# Shaping a nanobody against a Thioalkalivibrio cupin

A protein surface built from strands and loops poses a mixed chemical problem. Exposed backbone offers hydrogen bonds, nonpolar side chains offer places to pack, and charged groups give up water only at a price. The site here, on a cupin type-2 domain-containing protein from Thioalkalivibrio, presented all of these to a nanobody of 114 residues.

Target sequence, possibly a single domain of the protein: MATRHARPGEVVDLATWGDELPGAHSKTIAKQTHMELARIVLRAGESWEAHRVDGPLVFQCLSGRFRFRVGSEDRLLTAGQLLYLQGGEVHAVHAQTDATALLTILFT

Starting nanobody: QVQLVESGGGLVQAGGSLRLSCAASGSISDEDRMGWYRQAPGKQRELVAAIILSGITVYADSVKGRFTLSRDNAKNTVYLQMNSLKPEDTAVYYCNVFKDRDYWGQGTQVTVSS

Backbone model:
């Protein structure tokens, strides 16, 4: 079966979503013309390389602890916290613990 | 079905470099995770580097700044450039693709002598 995306109106459980959200792997949940949703999984000691996207993004911590770098400044995200960025801002992410997040990217 | 063909492993002195490549056959989309894991004797298999979500690269702390993962989408191939190699990098390196499940290459040995 090819990679499944959620349909509009479908309820997605961010822990399981049936068998579609394996605990070990990041996965795209939805990819639409103007929006992408993904659940991010990083194990302790793994990092997103410095990167940027053209549209604004929201990064919401679901579990664990991330160190999020924008420019030269780090900030800590734990469960229940989020941040957003404008399009084009370079950022990097490091997992201090096993951690998960919801990523939303908007395209204009 | 995905088949993975790895190459580029070998023996190298500490401080040296190697470049691993992995060509994937079959239906691979830009959303499919591709990357490298490694397993040293007596240790669990660990992530080295992967490309996720159509272009985000993830690295383990132990290799960040020394290893670079890149992808040639036209050839469905990922490359792992390994610089400043250390004896601690000695392991079997496995190519990995995740789409509906994990697919694994046969592994290629990397040995770094001191």
């Amino acid at each position: 079966m090819a990679t499944r995306h959620a349909r509009p109106g479908e309820v997605v459980d961010l822990a399981t979503w049936g068998d579609e959200l394996p605990g070990a792997h990041s996965k795209t949940i939805a990819k639409q013309t103007h929006m992408e949703l993904a659940r991010i999984v990083l194990r302790a000691g793994e990092s997103w390389e410095a990167h940027r996207v053209d549209g604004p993004l929201v990064f919401q911590c679901l579990s664990g602890r991330f160190r999020f770098r924008v420019g030269s400044e780090d900030r800590l995200l734990t469960a229940g916290q989020l941040l957003y960025l404008q399009g084009g801002e370079v950022h990097a992410v490091h997992a201090q613990t096993d951690a998960t997040a919801l990523l939303t990217i908007l395209f204009t | 079905q995905v088949q993975l063909v790895e190459s580029g492993g070998g023996l190298v002195q500490a401080g040296g470099s190697l470049r691993l490549s992995c060509a994937a056959s079959g239906s691979i989309s830009d959303e499919d995770r591709m990357g490298w894991y490694r397993q040293a004797p007596g240790k669990q298999r660990e992530l080295v580097a992967a490309i996720i979500l159509s272009g985000i690269t993830v690295y383990a702390d132990s290799v960040k700044g020394r290893f670079t993962l890149s992808r040639d989408n036209a050839k469905n191939t990922v490359y792992l450039q390994m610089n400043s190699l250390k004896p601690e990098d000695t392991a079997v390196y496995y190519c990995n693709v995740f789409k509906d499940r994990d697919y694994w290459g046969q592994g290629t040995q990397v040995t770094v002598s001191s």

Residues are numbered sequentially along each chain, without an antibody numbering scheme. However plausible they look, all structures and binding effects below were computed, and none was measured.

In the starting model, the nanobody's second binding loop, CDR2, and the adjoining framework paired backbone to backbone with target Gly45, Ser47 and Glu49. Side chains from CDR1 and CDR3 met target His25. Each candidate carried one swap and was compared with the baseline, the best design up to that point.

## The His25 loop and the paired strand

The first candidate changed binder Asp102 to Gln in CDR3, and its predicted affinity came out far behind the baseline. Aspartate had formed a hydrogen bond with target His25. Glutamine is longer and uncharged, and may have served that histidine poorly, but the complex could not be modelled with confidence, so the cause remained uncertain.

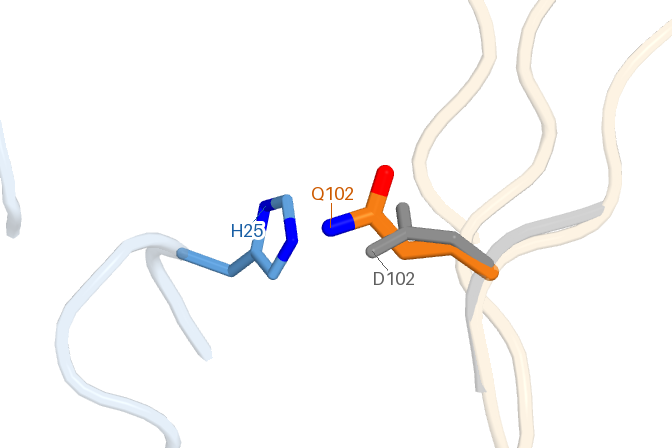
Asp102 to Gln, laid onto the earlier design's pose beside target His25, with the old side chain gray, the new one orange and the target blue. Dashes in these pictures mark polar contacts in a single prediction; some don't hold up in repeat predictions, and the text doesn't count them.

Swapping binder Thr57 to Lys in CDR2 was expected to strengthen binding. Both residues formed a backbone hydrogen bond with target Glu49, but lysine also rested its side chain against that glutamate. Its reach and positive charge plausibly suited an acidic neighbor, although no salt bridge appeared. Lys57 entered the baseline.

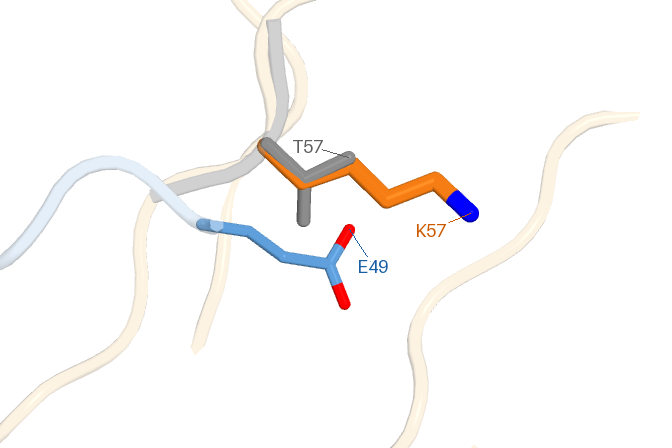
Thr57 to Lys, shown with target Glu49.

For binder Lys57 to Arg, the calculation suggested essentially unchanged binding. Arginine kept both the backbone bond and the packing with target Glu49, so the two long, basic side chains seemed interchangeable. The baseline kept lysine.

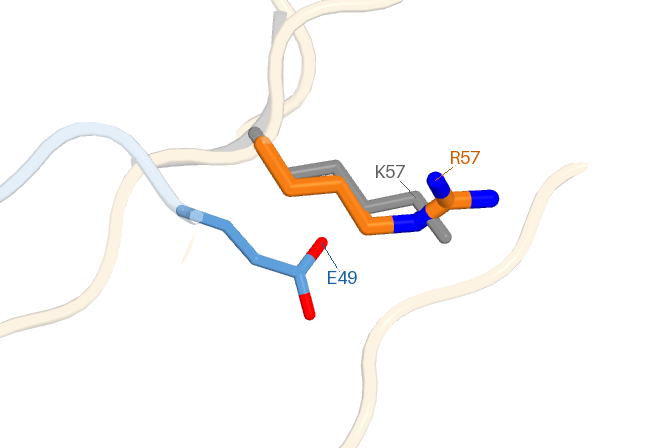
Lys57 to Arg beside target Glu49.

With binder Asp102 changed to Leu, predicted binding deteriorated. Leucine only grazed target Pro22 and His25. It resembles aspartate in shape but has no side-chain atom that can accept a hydrogen bond, which probably explained the loss. Asp102 stayed.

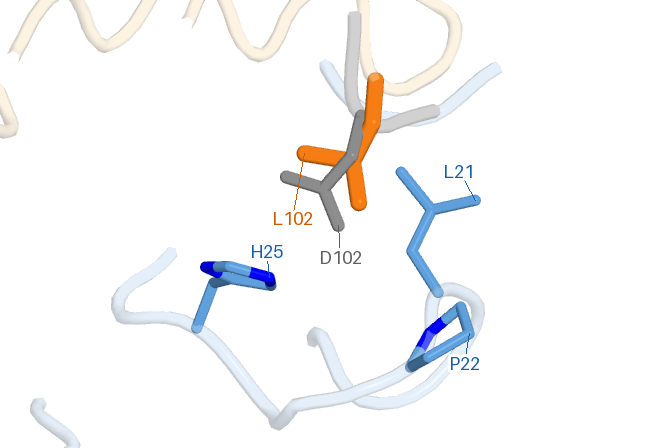
Asp102 to Leu, with target Leu21, Pro22 and His25.

## Side chains of CDR2 and CDR3

The candidate carrying Ser54 to Pro, in the binder's CDR2, showed a computed loss in affinity. Serine's hydrogen bond to target Lys31 gave way to a faint touch, while binder Ile52 gained packing against target Ser26. Proline both removes a hydroxyl and restricts the backbone, and either could have been responsible. Serine was retained.

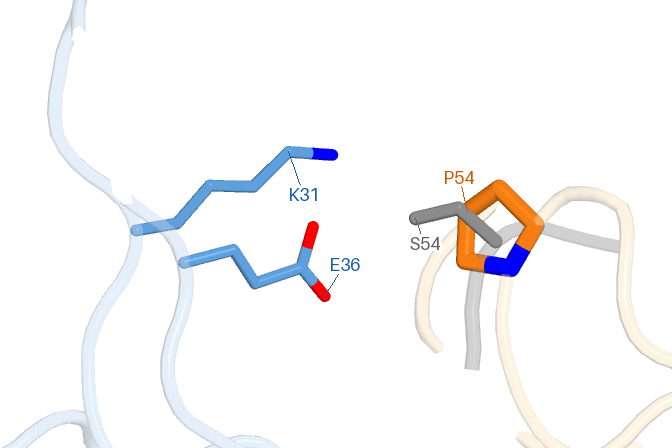
Ser54 to Pro near target Lys31 and Glu36.

Binder Phe98 to Tyr, in CDR3, came out ahead of the baseline in predicted affinity. In the baseline, phenylalanine had packed against target Leu21 and His25, whereas tyrosine packed against His25 alone and showed no new hydrogen bond. The contacts therefore did not explain the gain, though a hydroxyl may make a ring more comfortable in polar surroundings. Tyr98 was carried forward.

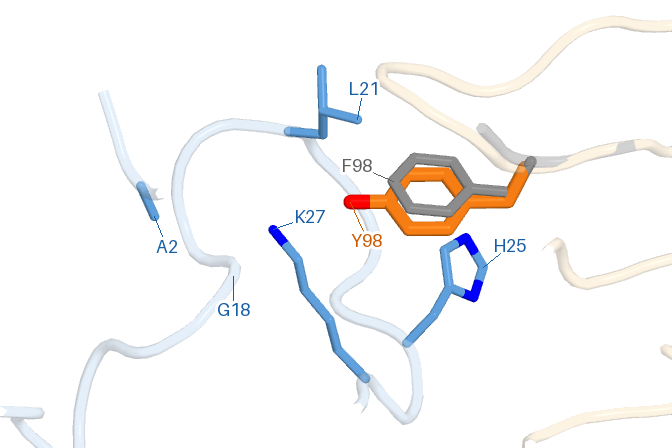
Phe98 to Tyr among target Ala2, Gly18, Leu21, His25 and Lys27.

Lengthening binder Asp102 to Glu was expected to weaken binding. Glutamate preserved the hydrogen bond to target His25 but no longer packed against it. Elsewhere, binder Glu31 gained packing on target Lys31, and binder Leu53 lost its contact with target Lys27. Together with the glutamine and leucine results, this suggested that the position needed aspartate's short reach as well as its carboxylate. The baseline was unchanged.

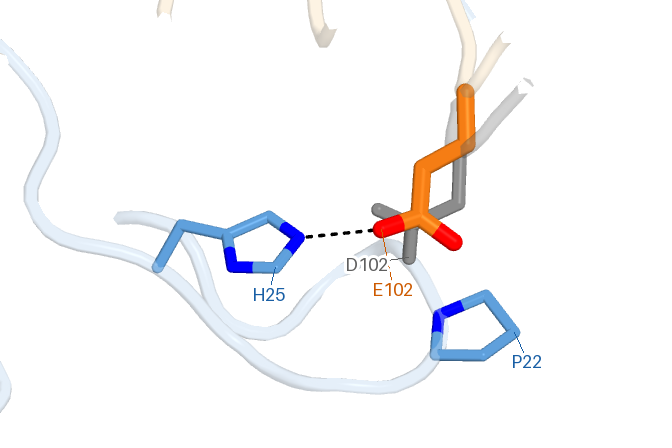
Asp102 to Glu beside target Pro22 and His25.

Modelling binder Leu53 to Trp, in CDR2, suggested much poorer binding. Leucine had lain against target Lys27 and Ala38. Tryptophan met Ala38 and Ile40 instead, and the hydrogen bond from binder Ser54 to target Lys31 disappeared. The large, rigid ring probably could not settle there without disturbing the loop, and leucine remained.

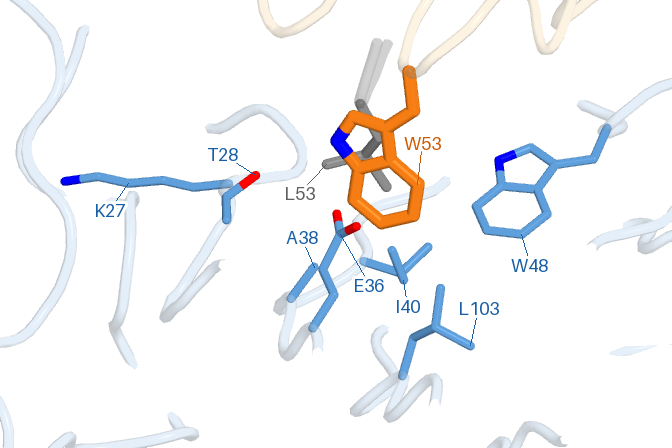
Leu53 to Trp, with target residues including Lys27, Ala38, Ile40 and Trp48.

## CDR1 and the polar contacts

When binder Asp32 was changed to Glu in CDR1, predicted binding fell below the baseline. Aspartate had made no persistent contact with the target, and glutamate merely brushed target Ala2 and Thr3. These contacts offered no clear reason for the decline. Asp32 was kept.

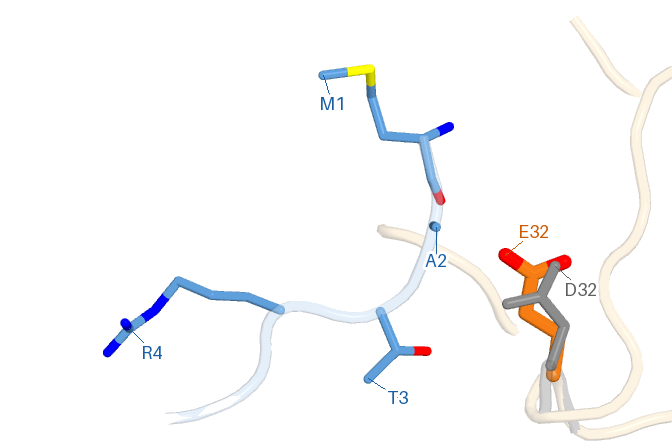
Asp32 to Glu near target Met1, Ala2, Thr3 and Arg4.

Binder Lys57 to Ile gave a computed loss in affinity. The backbone bond to target Glu49 survived, but the side-chain packing did not. Like the original threonine, isoleucine branches close to the backbone and lacks lysine's reach, which may have mattered in this baseline. Lysine stayed.

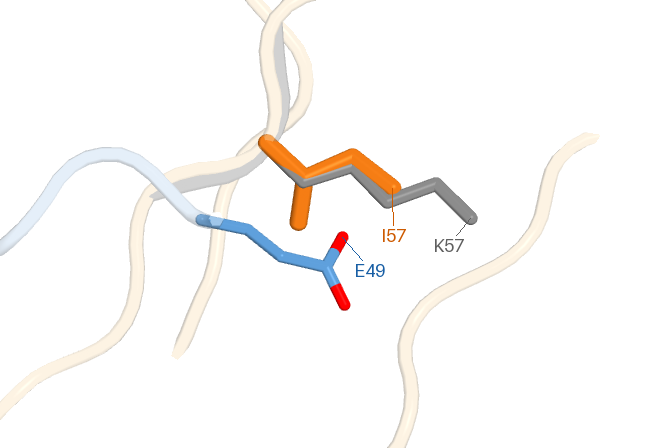
Lys57 to Ile, shown with target Glu49.

The predicted affinity of binder Tyr98 to Gln came out behind the baseline. Where tyrosine had simply packed on target His25, glutamine packed on Leu21 and His25 and hydrogen bonded to His25 and the Pro22 backbone. Binder Asp102, however, traded its bond and packing with His25 for packing on Pro22, and binder Leu53 lost target Lys27. The new bonds apparently did not repay the loss of the ring and the disturbance to other contacts, so tyrosine was retained.

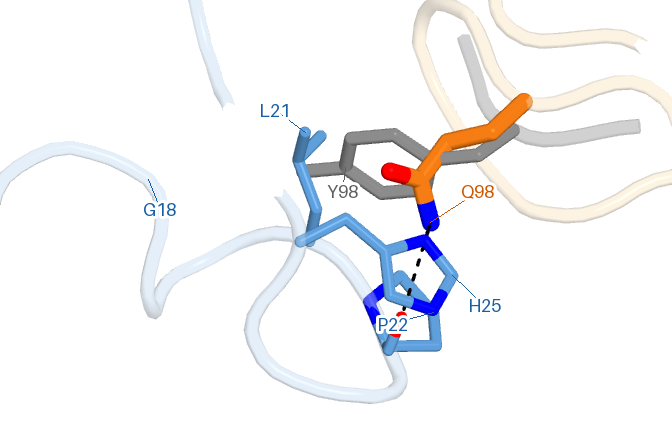
Tyr98 to Gln, with target Gly18, Leu21, Pro22 and His25.

Shortening binder Arg33 to Thr, in CDR1, was expected to strengthen binding. Arginine had packed against target His25, while threonine only skimmed Ser26. Binder Asp102 also lost its packing on His25, though not its hydrogen bond, and binder Ser54 lost its bond to target Lys31, which was evidently dispensable here. The contacts did not account for the improvement, but removing a bulky positive group near the histidine may have eased crowding or repulsion. Thr33 joined the baseline.

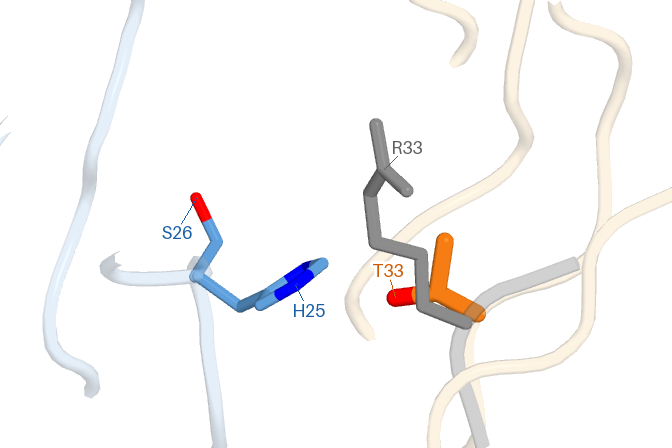
Arg33 to Thr beside target His25 and Ser26.

## The strand face and its neighboring loops

For binder Leu53 to Ser, the model suggested poorer binding. Serine formed a hydrogen bond with target Thr28 but gave up leucine's packing against Lys27 and Ala38. Since tryptophan had also fared badly, this patch seemed to prefer a nonpolar side chain of intermediate size. Leu53 remained.

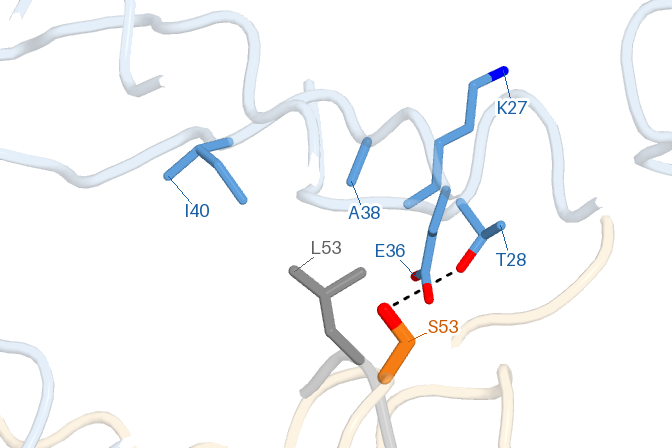
Leu53 to Ser among target Lys27, Thr28, Glu36, Ala38 and Ile40.

With binder Val58 changed to Tyr in CDR2, predicted binding deteriorated sharply. Valine had packed on target Leu42, and it sat between binder residues 57 and 59, both of which paired with the target's backbone. A large ring might have crowded that pairing, but no reliable binding geometry emerged to test the idea. Valine was kept.

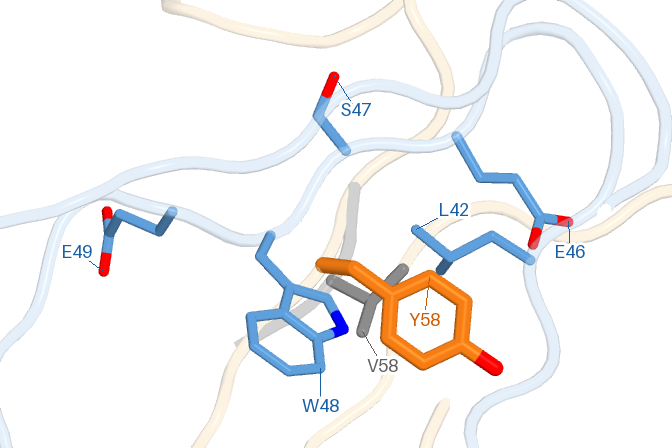
Val58 to Tyr, laid onto the earlier design's pose near target Leu42, Glu46, Ser47, Trp48 and Glu49.

Binder Lys57 to Ile, now tried in the baseline containing Thr33, showed no real change in computed affinity. As before, isoleucine kept the backbone bond to target Glu49 and lost the packing. The contacts did not explain why the same swap fared differently, and lysine's advantage may have been modest or dependent on the rest of the design. The baseline kept Lys57.

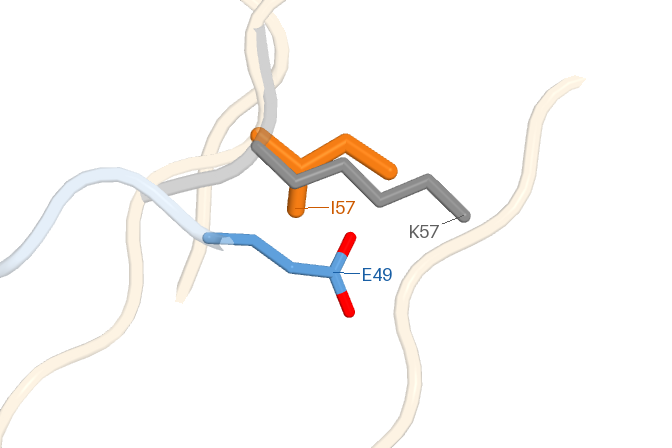
Lys57 to Ile beside target Glu49.

Binder Tyr98 to Glu came out behind the baseline in predicted affinity. Glutamate kept the packing on target His25, added a hydrogen bond to it and formed a salt bridge with target Lys27. Binder Tyr37 also gained a bond to His25. Yet, as with glutamine, binder Asp102 lost its bond to His25 and binder Leu53 lost Lys27. Flexible polar groups at position 98 seemed to compete for partners already in use, and tyrosine stayed.

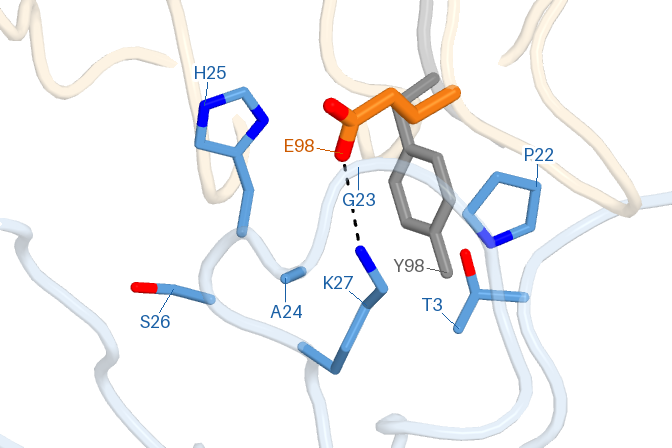
Tyr98 to Glu, with target Thr3 and the stretch from Pro22 to Lys27.

Enlarging binder Ile56 to Trp, in CDR2, was expected to weaken binding greatly. Isoleucine had packed against target Trp48 and His51. Tryptophan kept those partners and reached on to target Val53, Leu103 and Ile105. The added contacts did not explain the loss, though fitting so large a ring may have strained the surrounding interface. Ile56 was retained.

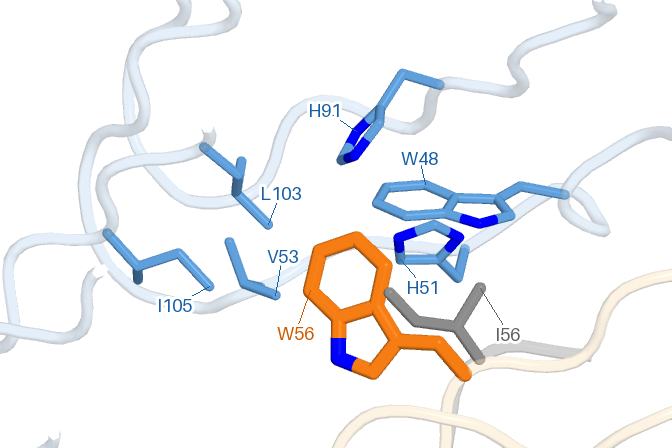
Ile56 to Trp among target Trp48, His51, Val53, His91, Leu103 and Ile105.

## The assembled interface

The best design combined Thr57 to Lys, Phe98 to Tyr and Arg33 to Thr. Its predicted binding was far better than that of the starting nanobody, and its interface was modelled with confidence.

Final nanobody: QVQLVESGGGLVQAGGSLRLSCAASGSISDEDTMGWYRQAPGKQRELVAAIILSGIKVYADSVKGRFTLSRDNAKNTVYLQMNSLKPEDTAVYYCNVYKDRDYWGQGTQVTVSS

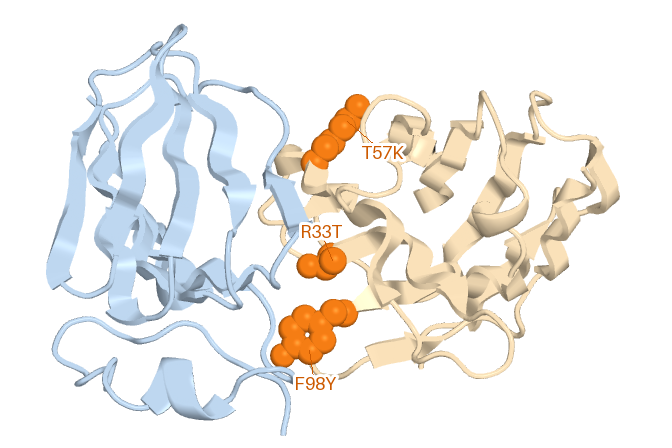
The whole final complex, with the target pale blue, the binder pale orange and the side chains that differ from the start as orange spheres.

The predictions favored a binder that paired its backbone with the target's strand, through binder residues 57, 59 and 61 against target Glu49, Ser47 and Gly45. Lysine or arginine suited position 57, although isoleucine matched lysine once Thr33 was present. Beside this pairing, the models preferred compact nonpolar side chains on the binder: Leu53 against target Lys27 and Ala38, Ile56 against target Trp48 and His51, and Val58 against target Leu42. Binder Glu31 and Asp61 supplied hydrogen bonds to target His5 and His94, but were never varied.

Around target His25, the predictions favored a short carboxylate at binder position 102, an aromatic ring at 98, preferably tyrosine, and threonine over arginine at 33. They disfavored bulky aromatics at binder positions 53, 56 and 58, serine at 53, proline at 54, a longer acid at 32 or 102, and polar replacements at 98 that drew new bonds at the expense of the one between Asp102 and His25.